A surface that sets lysines and glutamates beside exposed aromatic rings asks an antibody to pair charges and cover greasy side chains within one small area. That is the problem posed by the core-binding (CB) domain-containing protein of Flavobacterium columnare, approached here with an antibody Fv. All structures and binding effects below are computed, and only experiments could confirm them.

Target: MGAPSKHKIYTEFYQEQARNYKKHLDILGLNPETTQARYLYLKEFFSWLEKYQIFEIKKVTPKEIAEYNNYLKEKN

Starting Fv: VH: EVQLVESGGGLIQPGGSLRLSCAASGLTFDYNNMHWVRQAPGKGLEWVSVLERDGDTKYADSVKGRFTISRNNSKNTLYLQMNSLRAEDTAIYYCARLLLGGDSSWGQGTLVTVSS VL: DIQMTQSPSSVSASVGDRVTITCRASQGISGFLAWYQQKPGKAPQLLIYAADDLESGVPPRFSGSGSGTDFTLTITSLQPEDFASYYCQQVSTSNLITFGGGTKVEIK

Folding the sequences together gives this model.
């Protein structure tokens, strides 16, 4: 079974944002499976950013978003 | 498959200039940070410079002001312009893509010798 | 500036020995620590990334551990092809890279 540490992130800012996002989803009261899936998607995105040494969110442009979407398509 | 091939090394006198090239295939520079790393004979690895995917550049203090990293995307080639060369710049120079999630790629290196 | 202090600088060992190499960072670093193997006349090859993740194709006798400032590469049963130099590498969040000074593993 995939562990929660799949897509581990190391950048302190990204870790904090992922935790805050998870808390926000819990407050919204969404379906727990939906909440967990969205949280894992964010962690995968941050992990992908770190792989390519993108450590600042301000450096994420539409080009990076398009590249990430392409990564997701090739994965499936 | 990523391939990186360095060229342009040679023998040069102190104070001289030399331009290294790194021909890349299997990647594009718009999507990848690219590095130069050098190794003096019998010594360890020393990071030299990065050209970030967005075009920003950074340099080790030992080469700042003397070396310039650049690229030509249409030729898929990375460059290191080395000016005011010193004996301590003698090394094998590698270009590399250093991904933090594995799959790092290195070229074979090109030797630069700075000697009278 | 982050300094990486790698030790020992060399080790003389026999086939079958357990070899441990350490890197210490001058201040806490992220888990973006890699270990490289380099054989004479060749480019470095990645062994371990993210401190403890084994690169594809690397034998399981290699392992990495550590966090914060202290990191370790272990070879549990040294083989003839493992006689080489080893380097740790860290990446700062400013994309500055520092290598450790290296460890030469030699046959006794």
């Amino acid at each position: 079974m995939g562990a929660p540490s799949k897509h581990k992130i190391y950048t302190e800012f990204y870790q904090e944002q992922a935790r805050n996002y998870k808390k926000h989803l819990d407050i919204l009261g969404l379906n727990p499976e939906t909440t967990q899936a969205r949280y894992l998607y964010l962690k995968e995105f941050f992990s992908w950013l770190e792989k390519y040494q993108i450590f600042e969110i301000k450096k994420v442009t539409p080009k990076e978003i398009a590249e990430y979407n392409n990564y997701l398509k090739e994965k499936n | 498959e990523v391939q990186l091939v360095e060229s342009g090394g040679g023998l040069i006198q102190p104070g001289g200039s030399l331009r290294l090239s790194c021909a890349a295939s299997g990647l594009t520079f718009d999507y990848n940070n690219m590095h130069w790393v050098r190794q003096a004979p019998g010594k360890g690895l020393e990071w030299v410079s990065v050209l970030e995917r967005d075009g920003d550049t950074k340099y080790a203090d030992s080469v700042k002001g003397r070396f310039t990293i650049s690229r030509n995307n249409s030729k898929n080639t990375l460059y290191l312009q080395m000016n005011s060369l010193r004996a301590e710049d003698t090394a094998i120079y590698y270009c590399a893509r250093l991904l933090l999630g594995g799959d790092s790629s290195w070229g074979q290196g090109t030797l630069v010798t700075v000697s009278s | 500036d982050i300094q990486m202090t790698q030790s020992p600088s060399s080790v003389s060992a026999s086939v079958g020995d357990r070899v441990t190499i350490t890197c210490r960072a001058s201040q806490g670093i992220s888990g973006f620590l890699a270990w490289y193997q380099q054989k004479p006349g060749k480019a470095p090859q990645l062994l371990i990334y993210a401190a403890d993740d084994l690169e594809s194709g690397v034998p399981p006798r290699f392992s990495g551990s550590g966090s914060g400032t202290d990191f370790t590469l272990t070879i549990t049963s040294l083989q003839p092809e493992d006689f080489a130099s080893y380097y740790c590498q860290q990446v700062s969040t400013s994309n500055l890279i520092t290598f450790g000074g290296g460890t030469k593993v030699e046959i006794k």

Numbering runs sequentially along each chain, following no antibody scheme. Antibody residues carry VH or VL, and unprefixed residues belong to the target. Each mutant is built on and compared with the baseline, the best design so far.

We begin with VH R53G and VL T93L. VH Arg53, in CDR-H2, forms salt bridges with Glu64 and Glu67 and rests on Ile54, though it lies near the like-charged Lys63. VL Thr93, in CDR-L3, leans on Phe55. The modelled interface is plausibly less stable, so the baseline stays. VL Leu93 still meets Phe55, but VH Gly53 makes no lasting contact. Losing the arginine's charge pairs is the likelier cost.

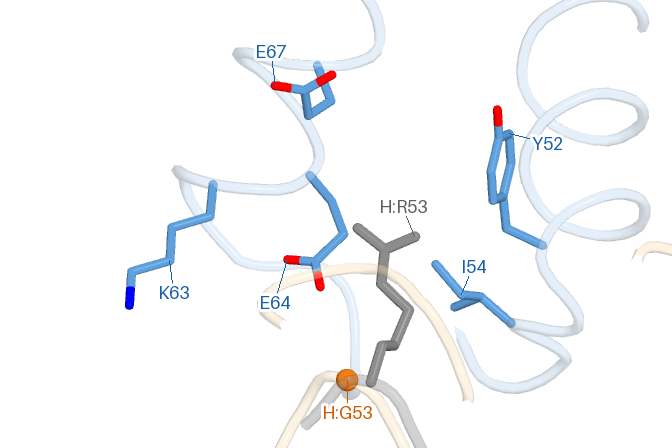
VH R53G near target Ile54, Lys63, Glu64 and Glu67, with the old side chain gray, the new residue orange and the target blue. Dashes in these pictures mark polar contacts in a single prediction; some don't hold up in repeat predictions, and the text doesn't count them.

Next come VH D54W and VL F32I. VH Asp54 pairs with Lys59, while VL Phe32, in CDR-L1, lies against Tyr10, Glu50 and Phe55. Given these edits, the model would expect improved binding, and both enter the baseline. VH Trp54 covers Ile54, Lys59 and Glu64, hydrogen bonding to Glu64 and the Lys59 backbone. VL Ile32 keeps the aromatic contacts, and VH Leu100 takes up Glu50. Tryptophan's broad ring and NH donor probably suit this partly greasy, partly polar patch, though neither edit is tested alone.

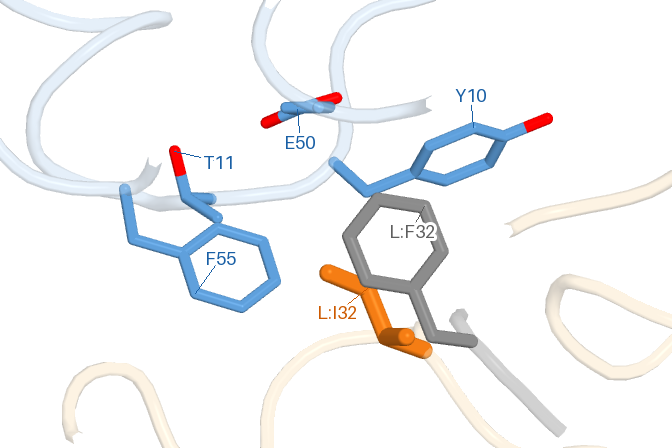
VL F32I beside target Tyr10, Glu50 and Phe55.

VH R53Y/W54H/D56Q with VL D52L replaces the arginine, the new tryptophan, an aspartate paired with Lys59, and a VL aspartate that grazes Lys8. Predicted affinity falls steeply, and the mutant is dropped. No reliable pose emerges, so there are no new contacts to read. Removing so much of CDR-H2's charge and bulk at once may be responsible.

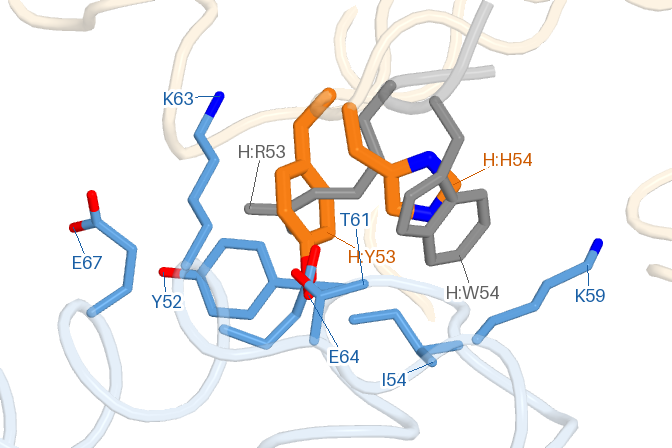
VH R53Y/W54H near target Ile54, Lys59, Glu64 and Glu67.

VH R53W/L99I comes with VL G31V/D53K. Besides the arginine, this alters VH Leu99, a CDR-H3 residue lying on Lys51 and Tyr52, and two neighbors of Tyr10: VL Gly31 brushes it and VL Asp53 hydrogen bonds to it. The predicted interface is plausibly far less stable, and the baseline holds. The Fv cannot be placed with confidence. Tryptophan cannot supply the arginine's positive charge, but any of the edits could contribute.

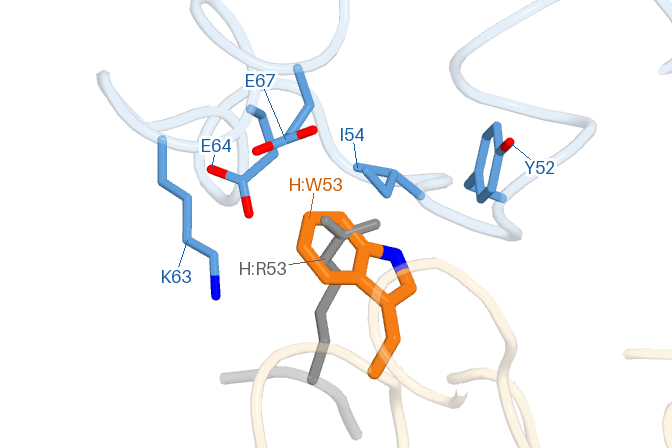
VH R53W near target Ile54, Glu64 and Glu67.

VH D56N and VL T93S neutralize a partner of Lys59 and trim a side chain on Phe55. Given this pair, the model would expect essentially unaltered binding, and the baseline is kept. VH Asn56 leaves the target, while VL Ser93 only skims Phe55 and Glu56. The salt bridge seems dispensable, perhaps because VH Glu52 and VH Trp54 already engage Lys59.

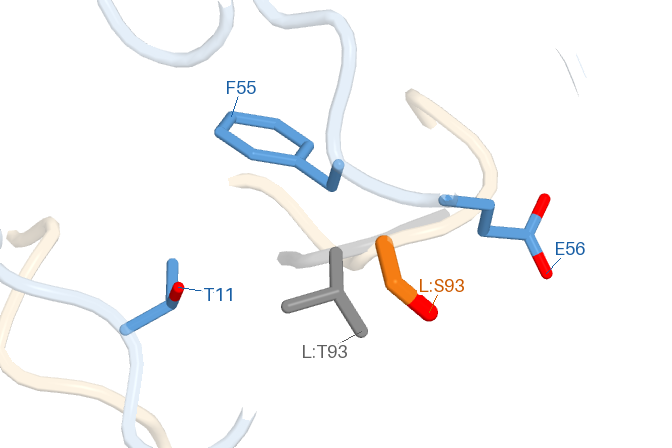
VL T93S beside target Phe55 and Glu56.

Now take VH Y31Q/R53K/G102S with VL I32P. VH Tyr31, in CDR-H1, rests on Lys63 and Glu67, VH Arg53 bridges the glutamates, VH Gly102 grazes Lys51, and VL Ile32 touches Tyr10 and Phe55. The result is a large predicted affinity loss, and nothing is kept. VH Gln31 and VH Ser102 gain hydrogen bonds to Glu67 and Lys51 respectively, but VH Lys53 reaches only Glu64 and VL Pro32 only Tyr10. Backbone hydrogen bonds to Lys59 and Gln53 also vanish. Lysine may lack the spread of arginine's forked tip.

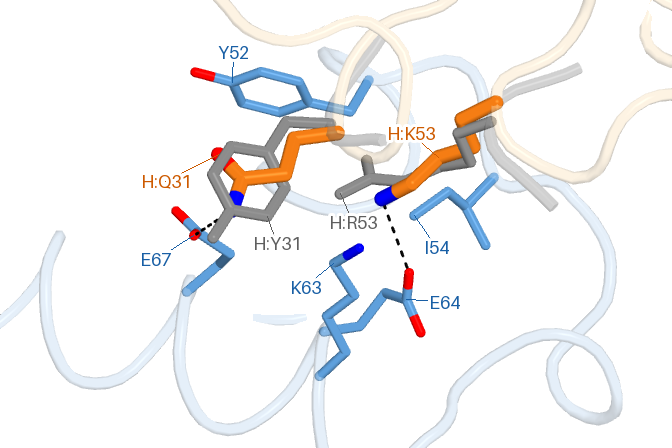
VH R53K/Y31Q near target Lys63, Glu64 and Glu67.

VH L98I and VL T93V alter a leucine whose backbone hydrogen bonds to Gln53 and the threonine on Phe55. In the model the interface is plausibly less stable, so the baseline stands. Both contacts survive, yet VH Leu100 shifts from Tyr10 toward Gln53 and Phe55, and VH Glu52 loses Lys59. Isoleucine branches close to the backbone and might nudge CDR-H3, but the local contacts do not explain the decline.

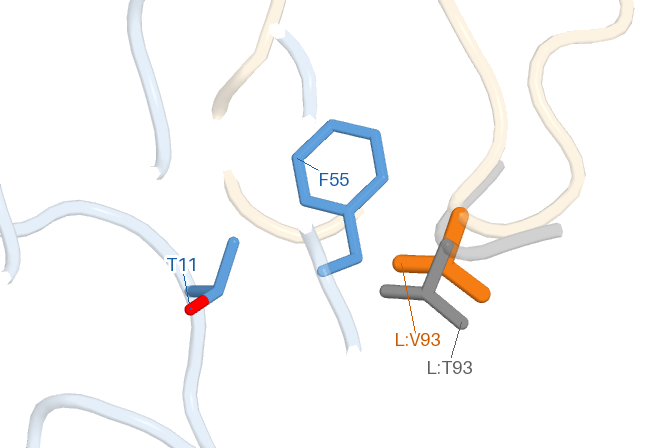
VL T93V beside target Thr11 and Phe55.

The next mutant is VH D30N/L100M/D103E with VL D52A. VH Asp30 makes a backbone hydrogen bond to Lys63, and VH Leu100 contacts Tyr10, Glu50 and Lys51. VH Asp103 pairs with Lys51, and VL Asp52 grazes Lys8. Given these edits, the model would expect diminished binding, and they are discarded. The hydrogen bond and salt bridge persist and VH Met100 reaches Phe55, but VL Ile32 loses Tyr10 and VL Ala52 touches nothing. Removing negative charge near lysines may matter, though the cause is unclear.

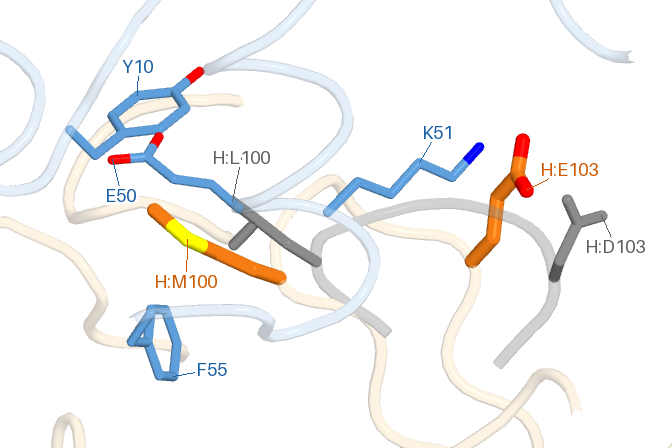
VH L100M/D103E near target Tyr10, Glu50, Lys51 and Phe55.

VH F29L/L100H/G102S is combined with VL I32F. VH Phe29 has no regular target contact, VH Leu100 lies on Tyr10, Glu50 and Lys51, VH Gly102 brushes Lys51, and VL Ile32 meets Tyr10 and Phe55. This variant brings a predicted affinity gain and becomes the baseline. VH His100 sits on Tyr10 and Glu50, retaining the backbone bond to Lys51, and the restored VL Phe32 spans Tyr10, Glu50 and Phe55. VH Leu29 and VH Ser102 add no evident contacts. Elsewhere, VH Asp30 pairs with Lys63, and a bond from VL Ser30 to the Tyr10 backbone appears as VL Asp53 lets go. Flat rings may fit this aromatic patch well, but the credit cannot be divided.

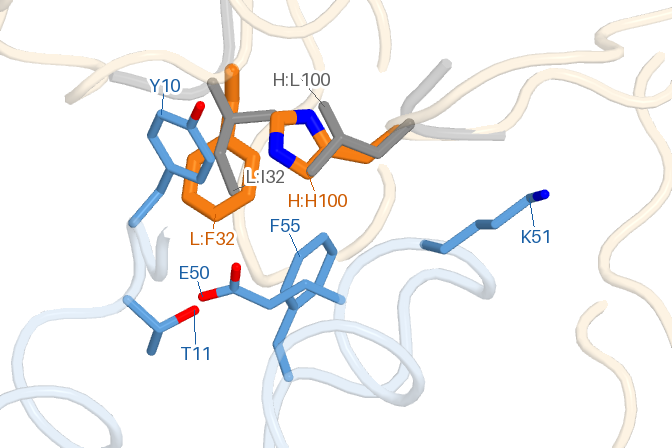
VH L100H and VL I32F near target Tyr10, Glu50, Lys51 and Phe55.

VH L99M with VL G31R/F32V/S92I changes the leucine on Lys51 and Tyr52, the restored phenylalanine, and VL Gly31 and VL Ser92, which skim Tyr10 and Phe55 respectively. The computed interface is plausibly much less stable, leaving the baseline in place. VH Met99 keeps the leucine's partners, and VL Arg31 and VL Ile92 remain peripheral. VL Val32, however, only grazes Thr11 and Phe55, and VL Asn95 releases Gln53 and Phe55. Valine is probably too short to cover the aromatic patch.

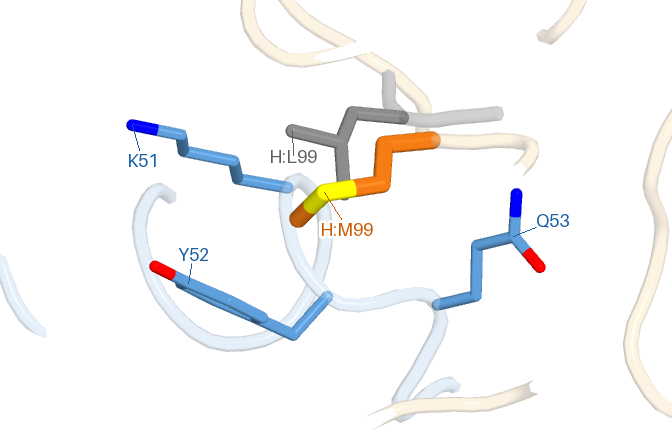
VH L99M beside target Lys51, Tyr52 and Gln53.

VH N32I and VL T93V replace an asparagine that brushes Tyr52 and the threonine on Phe55. Given the two, the model would expect sharply diminished binding, and neither is kept. VL Val93 stays on Phe55, but VH Ile32 makes no contact, VH Asp30 loses Lys63, and VH Tyr31 moves from Glu67 to Glu64. The asparagine may help shape CDR-H1, although VL T93V has now featured in two declines and cannot be cleared.

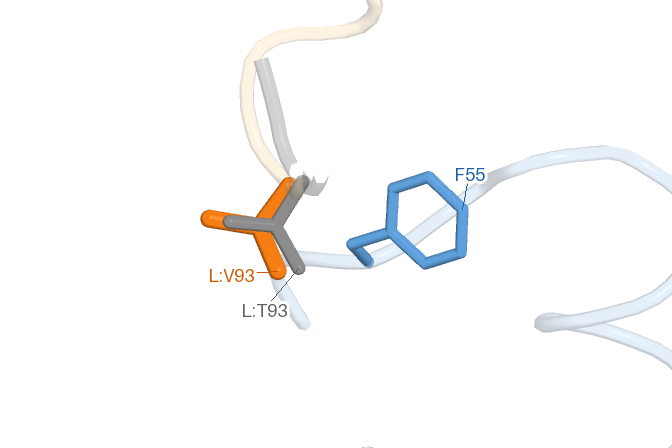
VL T93V beside target Phe55.

VL V91N/L96Q makes two CDR-L3 residues polar: VL Val91, which touches Phe55, and VL Leu96, which is clear of the target. Predicted affinity is about level, so the baseline remains. VL Gln96 stays clear, while VL Asn91 trades Phe55 for a hydrogen bond to Gln53, and VH Leu98 loses its own bond there. The exchanges appear to cancel.

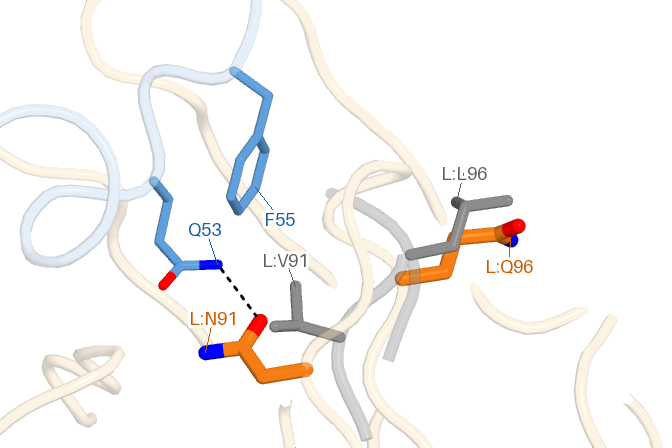
VL V91N/L96Q near target Gln53 and Phe55.

In VH N33Q/H100Q with VL F32W/V91Y, the old residues are an asparagine skimming Tyr52 and Gln53, the histidine on Tyr10 and Glu50, and the phenylalanine and valine sharing Phe55. The modelled interface is plausibly far less stable, and the mutant is set aside. No trustworthy pose is found. Two enlarged rings might crowd Phe55, but that is conjecture.

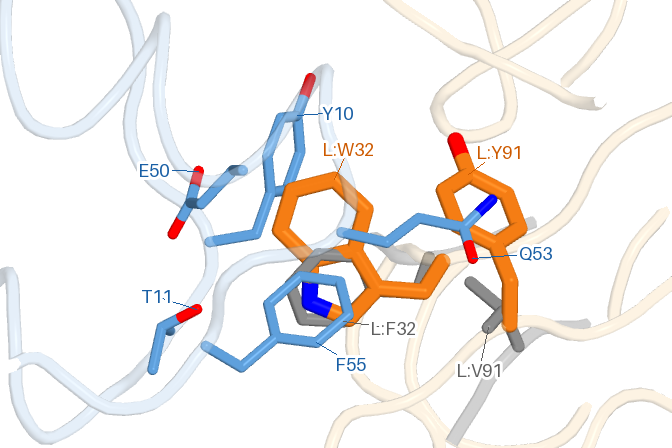
VL F32W/V91Y near target Tyr10, Glu50, Gln53 and Phe55.

VH D30L with VL G31F/F32L/A50S edits the aspartate holding Lys63 and a glycine, phenylalanine and alanine around Tyr10. Given this set, the model would expect diminished binding, so the baseline continues. VL Phe31 spreads over Lys8, Ile9 and Tyr10, and VL Ser50 makes a backbone bond to Lys8. But VL Leu32 keeps only Tyr10, VH His100 leaves Tyr10 and Glu50, and VH Leu30 merely grazes Lys63. New contacts at the rim apparently cannot repay these losses.

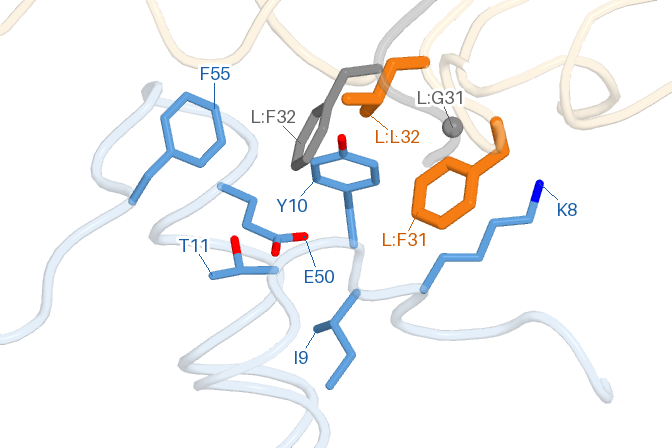
VL F32L/G31F near target Lys8, Ile9, Tyr10, Glu50 and Phe55.

VH D103N and VL F32I remove the charge paired with Lys51 and the ring spanning Tyr10, Glu50 and Phe55. The variant shows a predicted affinity loss and is not adopted. VH Asn103 disengages, VL Ile32 holds only Tyr10, and CDR-H3's backbone bonds rearrange. Either edit could be costly. VL F32I was earlier part of a gain, which shows how a grouped result can conceal an edit's own effect.

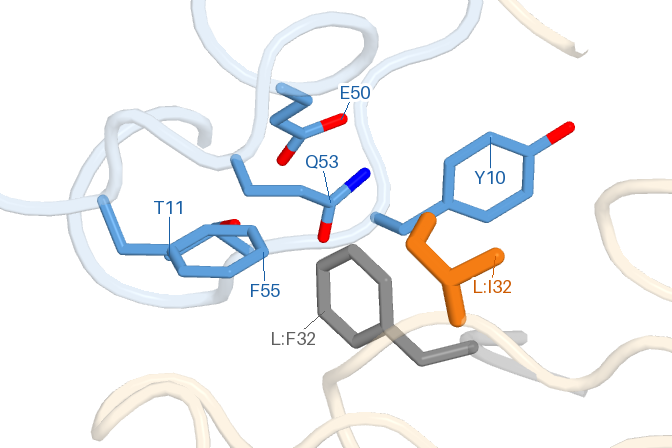
VL F32I beside target Tyr10, Glu50 and Phe55.

VH N32D/L98V/L99P/D103N alters the asparagine near Tyr52 and the CDR-H3 residues that meet Lys51, Tyr52 and Gln53. The predicted interface is plausibly much less stable, and the baseline is unchanged. The pose is too uncertain to interpret. Proline could distort a loop that binds through its backbone, and the Lys51 charge partner is gone too.

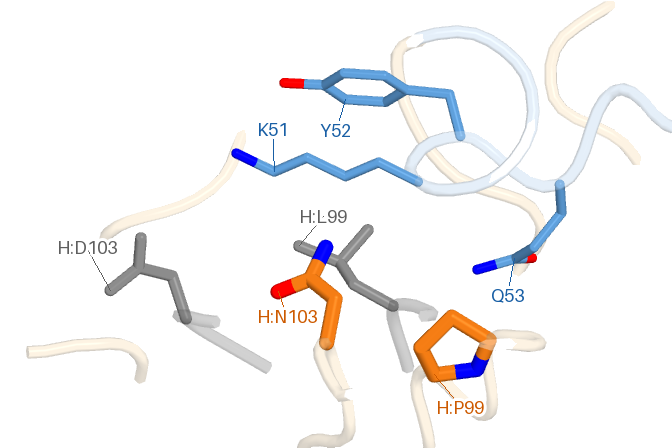
VH L99P/D103N near target Lys51, Tyr52 and Gln53.

VH R53S/L99T/H100P/S102G replaces the arginine bridging Glu64 and Glu67, along with the leucine, histidine and serine running past Lys51. Given these edits, the model would expect greatly diminished binding, and none carries forward. No dependable pose results. Serine has no charge, and proline has no backbone NH, so both heavy-chain contact regions may suffer.

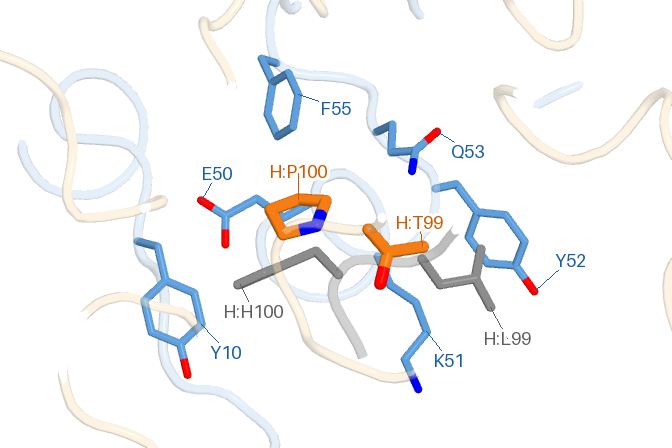
VH H100P/L99T near target Tyr10, Glu50, Lys51 and Tyr52.

VH L98Y/L99I/S102G with VL S30D changes the leucine bonded to Gln53, the leucine on Lys51 and Tyr52, the serine grazing Lys51, and the VL serine bonded to the Tyr10 backbone. The predicted affinity loss is large, and the baseline stays. VH Ile99 keeps its partners and VH Gly102 withdraws. VH Tyr98 and VL Asp30 still touch the target but lose their hydrogen bonds, as does VL Asn95. Contact alone seems a poor substitute for those bonds.

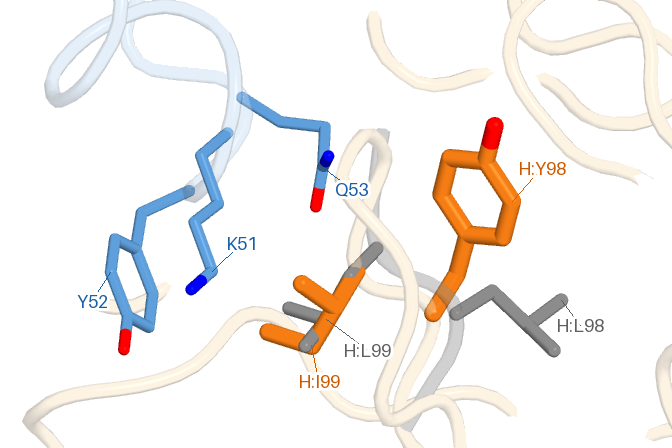
VH L99I/L98Y beside target Lys51, Tyr52 and Gln53.

The best design overall carries VH F29L/D54W/L100H/G102S, with VL back at its starting sequence. It is predicted to bind far better than the start, with moderate confidence in the interface.

Final Fv: VH: EVQLVESGGGLIQPGGSLRLSCAASGLTLDYNNMHWVRQAPGKGLEWVSVLERWGDTKYADSVKGRFTISRNNSKNTLYLQMNSLRAEDTAIYYCARLLHGSDSSWGQGTLVTVSS VL: DIQMTQSPSSVSASVGDRVTITCRASQGISGFLAWYQQKPGKAPQLLIYAADDLESGVPPRFSGSGSGTDFTLTITSLQPEDFASYYCQQVSTSNLITFGGGTKVEIK

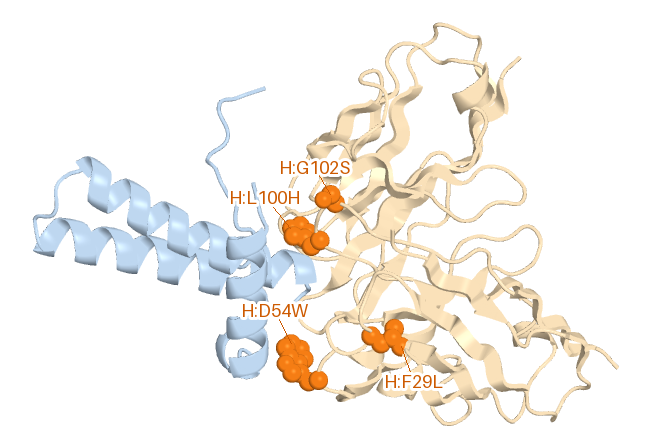
The final complex, with the target pale blue, the Fv pale orange and side chains that differ from the start as orange spheres.

The predictions favor arginine at VH 53 for Glu64 and Glu67, with tryptophan at VH 54 across Ile54, Lys59 and Glu64. They favor acids at VH 30, VH 52 and VH 103 facing Lys63, Lys59 and Lys51, and tyrosine at VH 31 on Lys63 and Glu67. Around Tyr10, Glu50 and Phe55 they prefer rings, namely phenylalanine at VL 32 and histidine at VH 100. Leucines at VH 98 and VH 99, VL Ser30 and VL Asn95 complete the packing and the hydrogen bonds involving backbone. VH 56, VL 91 and VL 96 appear more forgiving. Since every mutant combined edits, these preferences are inferences, but they argue against replacing VH Arg53, shrinking VL Phe32, putting proline in CDR-H3, or trading central contacts for new ones at the rim.